Minibinder swaps against a Paenibacillus Fe/B12 periplasmic-binding domain-containing protein

The binder covers a largely hydrophobic surface of this Paenibacillus protein, formed by the C-terminal helix, a short stretch of an earlier helix, and neighbouring loops and strands. All structures and binding effects described here are computed, and none has been measured.

Target sequence: MALIRPLDSLVRVHSASHRTGAVLYHDLGLPVPLFVADTSDTAYHISVDRLPAVHASHYFLLSHELMQEGISATEQRVWGMLDTVERQHIHSVDAATWIGCYGPTGINGIVDQIAQALLA

Starting binder, 72 residues: SLRMFLRPVKRILNYAARKKGRKLSEKEKRKVLRNMIDINAAGLGGKGKKAFLKKVSKYTDKELIKMVRELN

Structure prediction before any mutation:
Amino acid sequence: MALIRPLDSLVRVHSASHRTGAVLYHDLGLPVPLFVADTSDTAYHISVDRLPAVHASHYFLLSHELMQEGISATEQRVWGMLDTVERQHIHSVDAATWIGCYGPTGINGIVDQIAQALLA
Amino acid sequence: SLRMFLRPVKRILNYAARKKGRKLSEKEKRKVLRNMIDINAAGLGGKGKKAFLKKVSKYTDKELIKMVRELN
Repeated sequence: MALIRPLDSLVRVHSASHRTGAVLYHDLGLPVPLFVADTSDTAYHISVDRLPAVHASHYFLLSHELMQEGISATEQRVWGMLDTVERQHIHSVDAATWIGCYGPTGINGIVDQIAQALLA
Repeated sequence: SLRMFLRPVKRILNYAARKKGRKLSEKEKRKVLRNMIDINAAGLGGKGKKAFLKKVSKYTDKELIKMVRELN
């Protein structure tokens, strides 16, 4: 399972060392993508074209849609790139709440959203 | 091992039931199980993926859910 964040022209692929990544990979015990399994850094930054190399079946996409009027050009390219890979599940989540609210209520909200996504 | 896969499944099912404030239906449990199989298979890749899918295929979804419920 991958946690990704579209930025200006690049995509962050978060590792288990990232605070929100740790919720997925340590607290819930979900498998970290091999692409970021061996780094002590919180993420790798890659071009959108490199996303297929992540080899995940499920993506949590940290969207900035609520902070912006609509989906950014980079976020649109991420959706387009991931749509070329068969049998993927893409879960769009609000970036501000997932990486800006680390209190107990914020972490519980992230866990609840992960569980709800896996029910859908 | 199959047990290492079943523990995260149990955690997710417990969190989902807590959030809904009720027991999950069998359909809901099967949905989580199938998503978790895909996630784990993709995380293993290659030969590990094939071995894991072969092991899982020996059980029905109902049997796997029972194994999750009975996990220590």

At the start, binder helix 1 lies across the target's Leu28, Gly29, Val111, Asp112, Leu118 and Leu119. Helix 2 runs from the target's Leu119 and Ala120 past His58 to Leu30, Pro31 and Ser57. Each mutant is made from, and compared with, the best design so far, called the parent sequence. Swaps always refer to binder residues.

Mutant 1. Asn35Gln gives a much poorer predicted binder. In helix 2, Asn35 rests against the target's His58 and Leu118 and hydrogen-bonds to the Leu118 backbone. Glutamine offers the same amide one carbon farther out, which may fit this spot less well. The mutant cannot be placed reliably on the target, so its contacts are unknown.

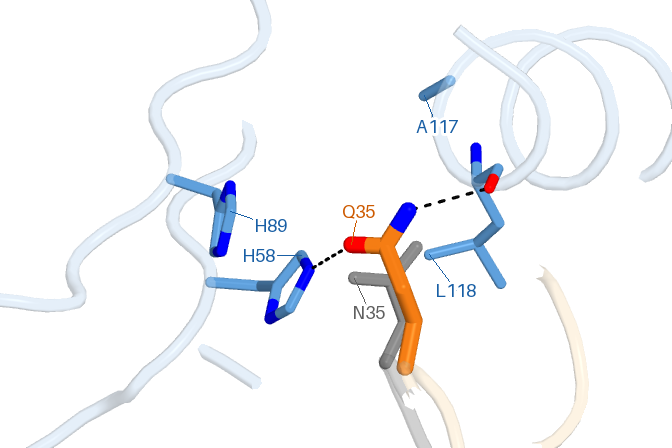
Asn35Gln near the target's His58, His89 and Leu118, with the old side chain gray, the new one orange and target residues blue. In every panel, a dashed line is a polar contact in that particular model; the text follows the consensus of the predictions, so the two can differ.

Mutant 2. With Glu28His + Leu44Val, the modelled interface deteriorates. His28 in helix 2 touches the target's Leu119 as glutamate did, and Val44, in a loop, only grazes the target's Leu34, as leucine did. The binder's Lys20 loses contact with Leu119. These small shifts do not show which swap is responsible.

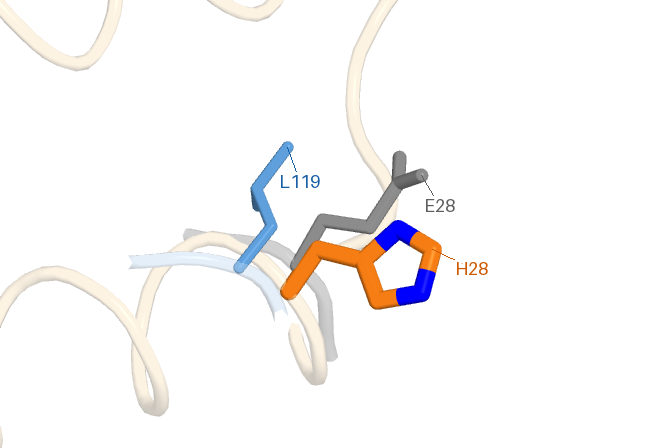
Glu28His beside the target's Leu119.

Mutant 3. Arg11Tyr + Ile39Val is a far poorer predicted binder. In the parent sequence, Arg11 of helix 1 lies against the target's Leu28, while Ile39 of helix 2 reaches the target's Met1, Pro31, His58 and Leu118. Valine may underfill that hollow, but there is no dependable model of the complex, and the tyrosine could also be the cause.

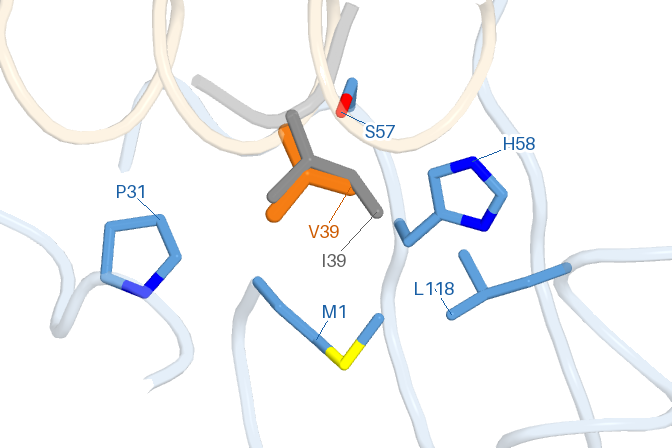
Ile39Val among the target's Met1, Pro31, Ser57, His58 and Leu118.

Mutant 4. Ala42Arg makes a poorer predicted binder. Ala42, late in helix 2, just brushes the target's His55 and Ser57. A long, charged side chain may be hard to accommodate so close to that loop, although the mutant's placement is too uncertain to tell.

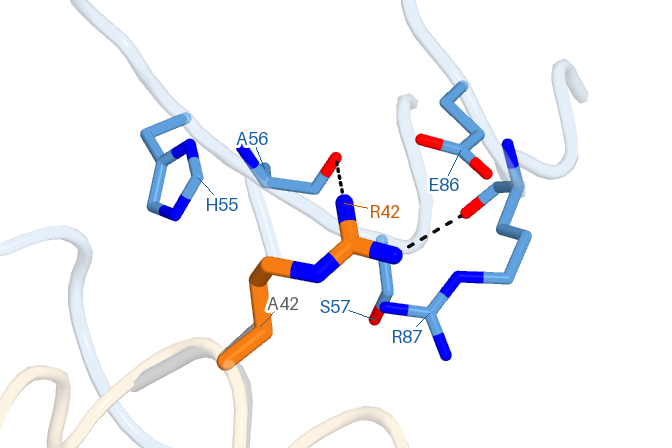
Ala42Arg near the target's His55, Ala56, Ser57, Glu86 and Arg87.

Mutant 5. With Leu44Lys, the modelled interface improves. This loop position makes only glancing contact with the target's Leu34, before and after. Elsewhere, the binder's Arg18 gains a salt bridge to the target's Asp112, and its Asn40 meets the target's Pro31. Lysine plausibly suits a position with little target surface to bury, but any effect on those contacts is indirect. This mutant becomes the parent sequence.

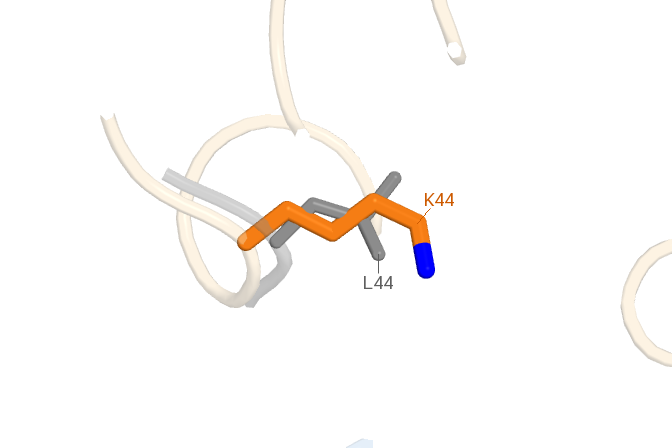
Leu44Lys, with no target residue close enough to be drawn.

Mutant 6. Ala42Glu causes the modelled interface to deteriorate sharply. Glutamate keeps alanine's contacts with the target's Ala56 and Ser57 and adds hydrogen bonds to Ser57, including its backbone. However, the binder's Asp38 loses its backbone hydrogen bond to Ser57, Ile39 leaves the target's Leu118, and Arg11 leaves the target's Leu28. Making room for a larger side chain seems to cost more than the new bonds return.

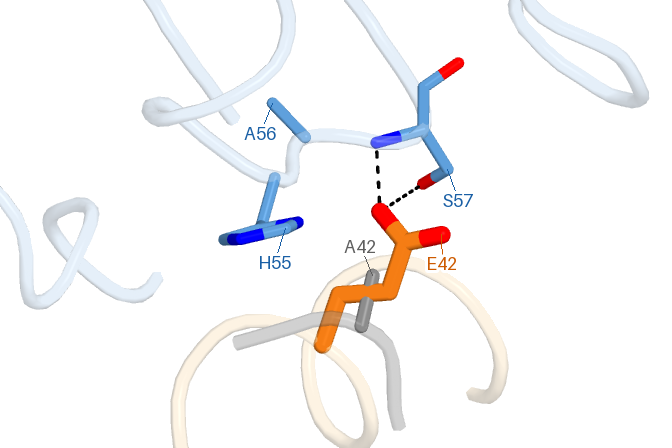
Ala42Glu beside the target's His55, Ala56 and Ser57.

Mutant 7. Pro8Lys + Asn40Met yields a much poorer predicted binder. In helix 1, proline's contact with the target's Gly29 gives way to a hydrogen bond from Lys8 to that residue's backbone. In helix 2, Met40 touches the target's Pro31 as asparagine did. The contacts do not explain so large a drop, and neither swap can be singled out.

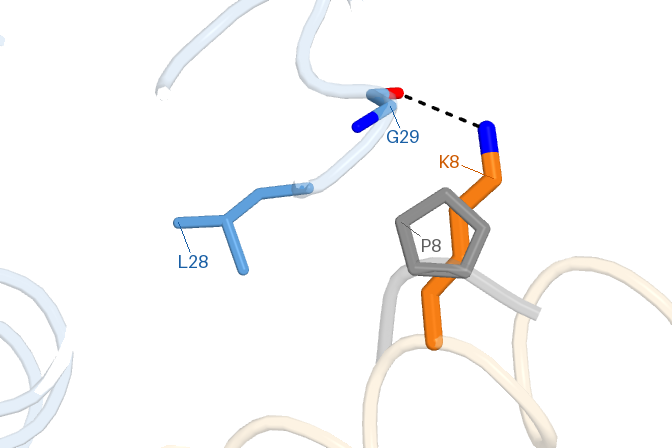
Pro8Lys near the target's Leu28 and Gly29.

Mutant 8. Asn40Phe is a better predicted binder. Where asparagine touched only the target's Pro31, phenylalanine lies against both Leu30 and Pro31. Aromatic rings stack well on proline, and a flat, nonpolar face probably covers this part of the loop better than a small amide. Phe40 joins Lys44 in the parent sequence.

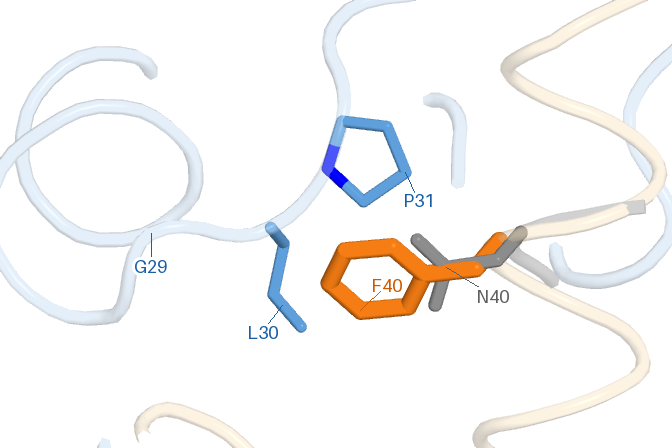
Asn40Phe beside the target's Gly29, Leu30 and Pro31.

Mutant 9. After Ile39Leu, the modelled interface deteriorates greatly. Leucine still reaches the target's Met1, Pro31 and His58 but misses Leu118, and the binder's Ile12 loses the target's Leu28. The two side chains are equal in size and differ in where they branch, so this hollow appears to select for shape as well as hydrophobicity.

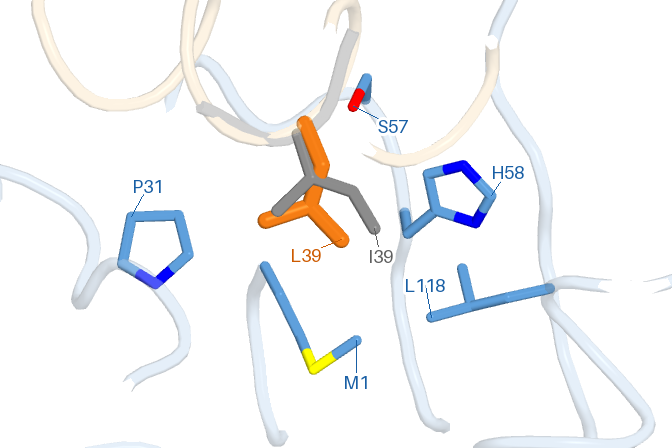
Ile39Leu among the target's Met1, Pro31, Ser57, His58 and Leu118.

Mutant 10. Phe40Met produces a far poorer predicted binder. The ring that covered the target's Leu30 and Pro31 is gone, and no trustworthy bound arrangement emerges. Methionine is also nonpolar, but its flexible chain may be a weak substitute for a rigid face. Mutant 7 carried Met40 too, alongside another swap.

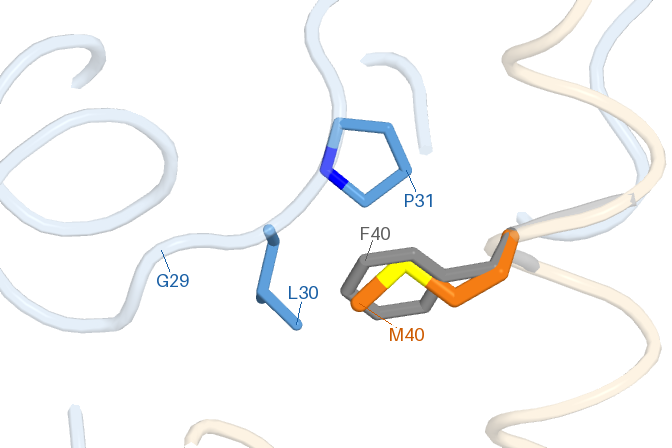
Phe40Met near the target's Gly29, Leu30 and Pro31.

Mutant 11. Under Pro8Lys + Ala42Gly, the modelled interface deteriorates. Lys8 keeps proline's contact with the target's Gly29 and hydrogen-bonds to its backbone, and the binder's Asp38 gains a hydrogen bond to the target's His58. Gly42 gives up alanine's firm contact with the target's Ala56 and merely skims that loop. Glycine may also loosen helix 2, but its effect cannot be separated from that of the lysine.

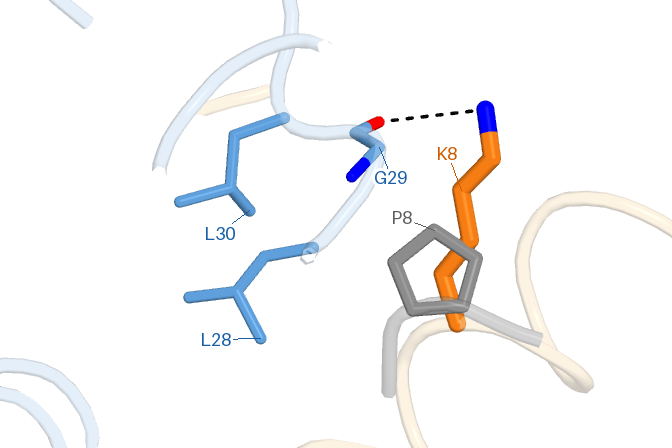
Pro8Lys beside the target's Leu28, Gly29 and Leu30.

Mutant 12. Lys20Leu + Asn35Asp is a poorer predicted binder. Leu20 in helix 1 meets the target's Leu119 as lysine did. Asp35 stays against the target's His58 and Leu118 but loses the backbone hydrogen bond, which fits a carboxylate having no hydrogen to donate. That loss is a plausible cause, though the swaps come together. A new salt bridge from the binder's Asp38 to the target's Arg87 does not compensate.

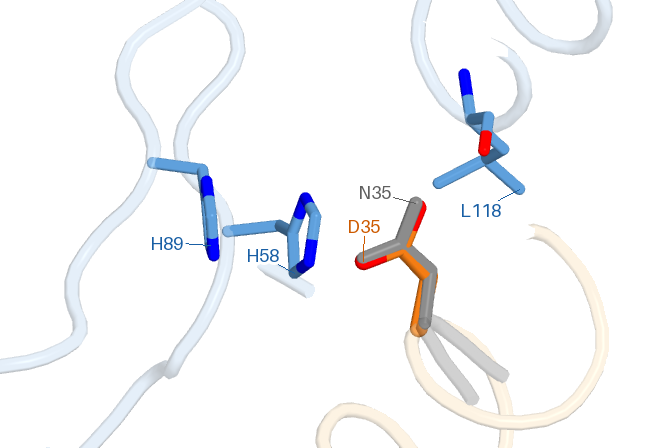
Asn35Asp near the target's His58, His89 and Leu118.

Mutant 13. Glu28Phe makes the modelled interface deteriorate severely. Glu28 lies against the target's Leu119, where a nonpolar ring might look suitable, yet the mutant finds no convincing position on the target. Together with His28 in mutant 2, this hints that rings fit poorly here, or that glutamate's charge supports the lysine-rich binder.

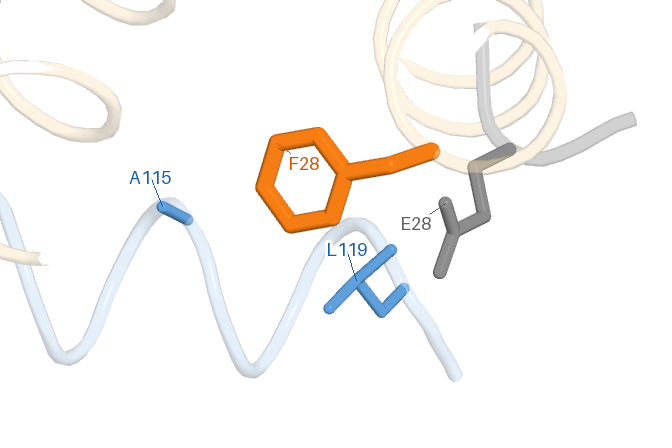
Glu28Phe near the target's Ala115 and Leu119.

Mutant 14. Asn35Pro results in a much poorer predicted binder. Proline still touches the target's Leu118 but loses both His58 and the backbone hydrogen bond, and it probably strains helix 2. Contacts along helix 1 also shift. The binder's Ile12 trades the target's Leu28 and Leu118 for Ile114, Pro8 leaves the target's Gly29, and Tyr15 gains a hydrogen bond to the target's Asn108.

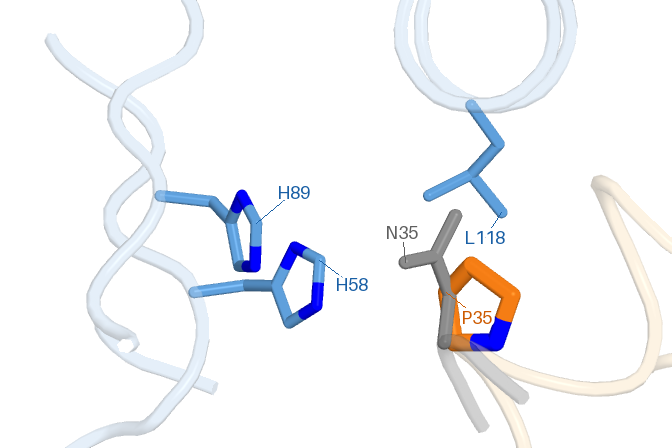
Asn35Pro beside the target's His58, His89 and Leu118.

Mutant 15. Asn35Gln, now in a parent sequence carrying Phe40 and Lys44, is a poorer predicted binder. Glutamine keeps the contacts with the target's His58 and Leu118, including the backbone hydrogen bond. The binder's Tyr15 and Lys31 gain hydrogen bonds to the target's Asn108 and Leu119 backbone, respectively. However, Ile12, Ala16 and Lys31 lose their snug contacts with the target's Leu28, Leu119 and Ala120, in that order. The longer side chain seemingly keeps its bond by shifting the surrounding fit.

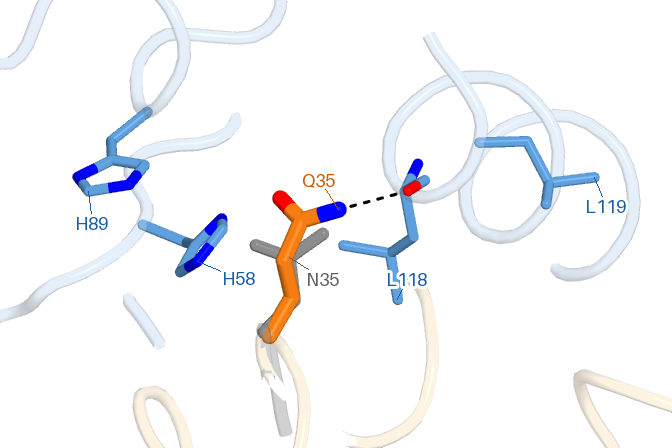
Asn35Gln near the target's His58, His89, Leu118 and Leu119.

Mutant 16. With Tyr15Gln + Gly43Ser, the modelled interface improves. In helix 1, Tyr15 lay against the target's Leu28 and Val111. Gln15 keeps Val111 and hydrogen-bonds to the target's Asn108 and Asp112, polar partners well suited to an amide. In helix 2, Ser43 settles against the target's Pro31, which glycine only grazed. The binder's Val32 gains the target's Leu118, while Pro8, Ile12 and Ala16 lose the target's Gly29, Leu28 and Leu119, respectively. Either swap may supply the benefit, and both enter the parent sequence.

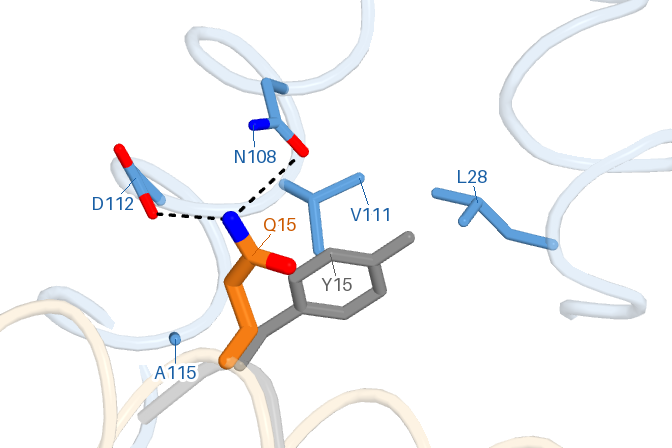
Tyr15Gln among the target's Leu28, Asn108, Val111, Asp112 and Ala115.

Mutant 17. Phe40Tyr gives a poorer predicted binder. Tyrosine keeps the contact with the target's Pro31 and adds a hydrogen bond to the target's Gly29 backbone. The binder's Pro8, Gln15 and Ala16 also pick up the target's Gly29, Ala115 and Leu119, respectively. These gains leave the result unexplained, though stripping water from the hydroxyl may carry a cost.

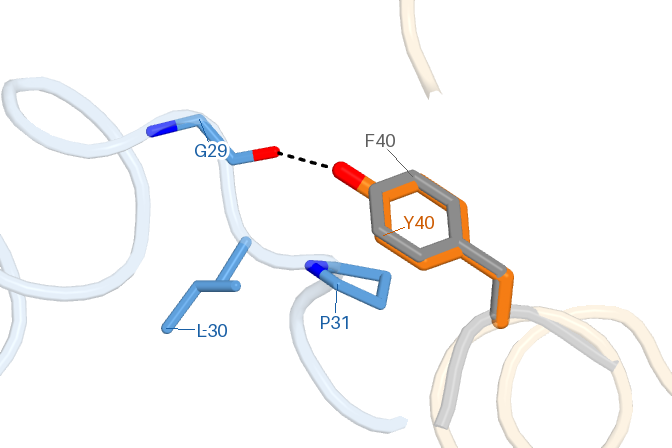
Phe40Tyr beside the target's Gly29, Leu30 and Pro31.

The best design overall is mutant 16, which carries Tyr15Gln + Asn40Phe + Gly43Ser + Leu44Lys. It is a far better predicted binder than the starting design, and its interface is modelled with confidence.

Final binder: SLRMFLRPVKRILNQAARKKGRKLSEKEKRKVLRNMIDIFAASKGGKGKKAFLKKVSKYTDKELIKMVRELN

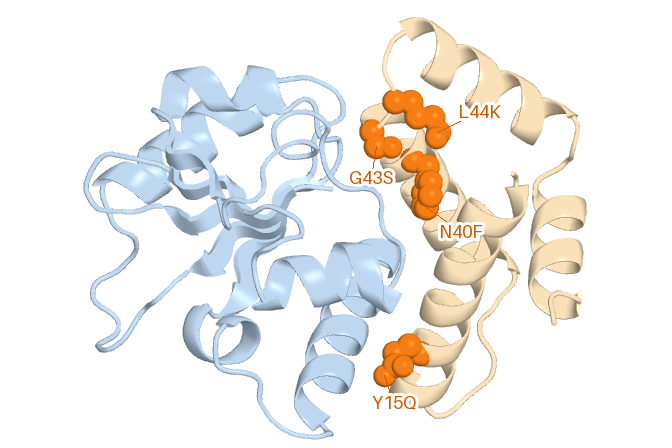
The whole final complex, with the target pale blue, the binder pale orange and the side chains that differ from the start shown as orange spheres.

The predictions favor a binder whose helix 2 fits closely between the target's C-terminal helix and the loops around Pro31 and Ser57. They favor a short amide, asparagine, at binder position 35 to bond with the target's Leu118 backbone, and isoleucine at 39 to fill the hollow between the target's Met1, Pro31, His58 and Leu118. Phenylalanine is preferred at 40, over the target's Pro31, and small alanine at 42, against the target's Ala56 and Ser57. Glutamate is best kept at 28, and lysine suits the peripheral position 44. Gln15, bonding to the target's Asn108 and Asp112, and Ser43, beside its Pro31, are favored as a pair.

The binder's Ile12, Val32 and Met36 add nonpolar cover around the target's Leu118, while Lys31 bonds to the target's Ala120 backbone and Asp38 to its Ser57 and Arg87. None of these five binder positions is varied, so their preferences remain open.

The predictions disfavor glutamine or proline at 35, leucine at 39, methionine or tyrosine at 40, large charged side chains at 42, and phenylalanine at 28. An added hydrogen bond is no guarantee of better predicted binding, especially when it disturbs the existing fit around the target's Leu118.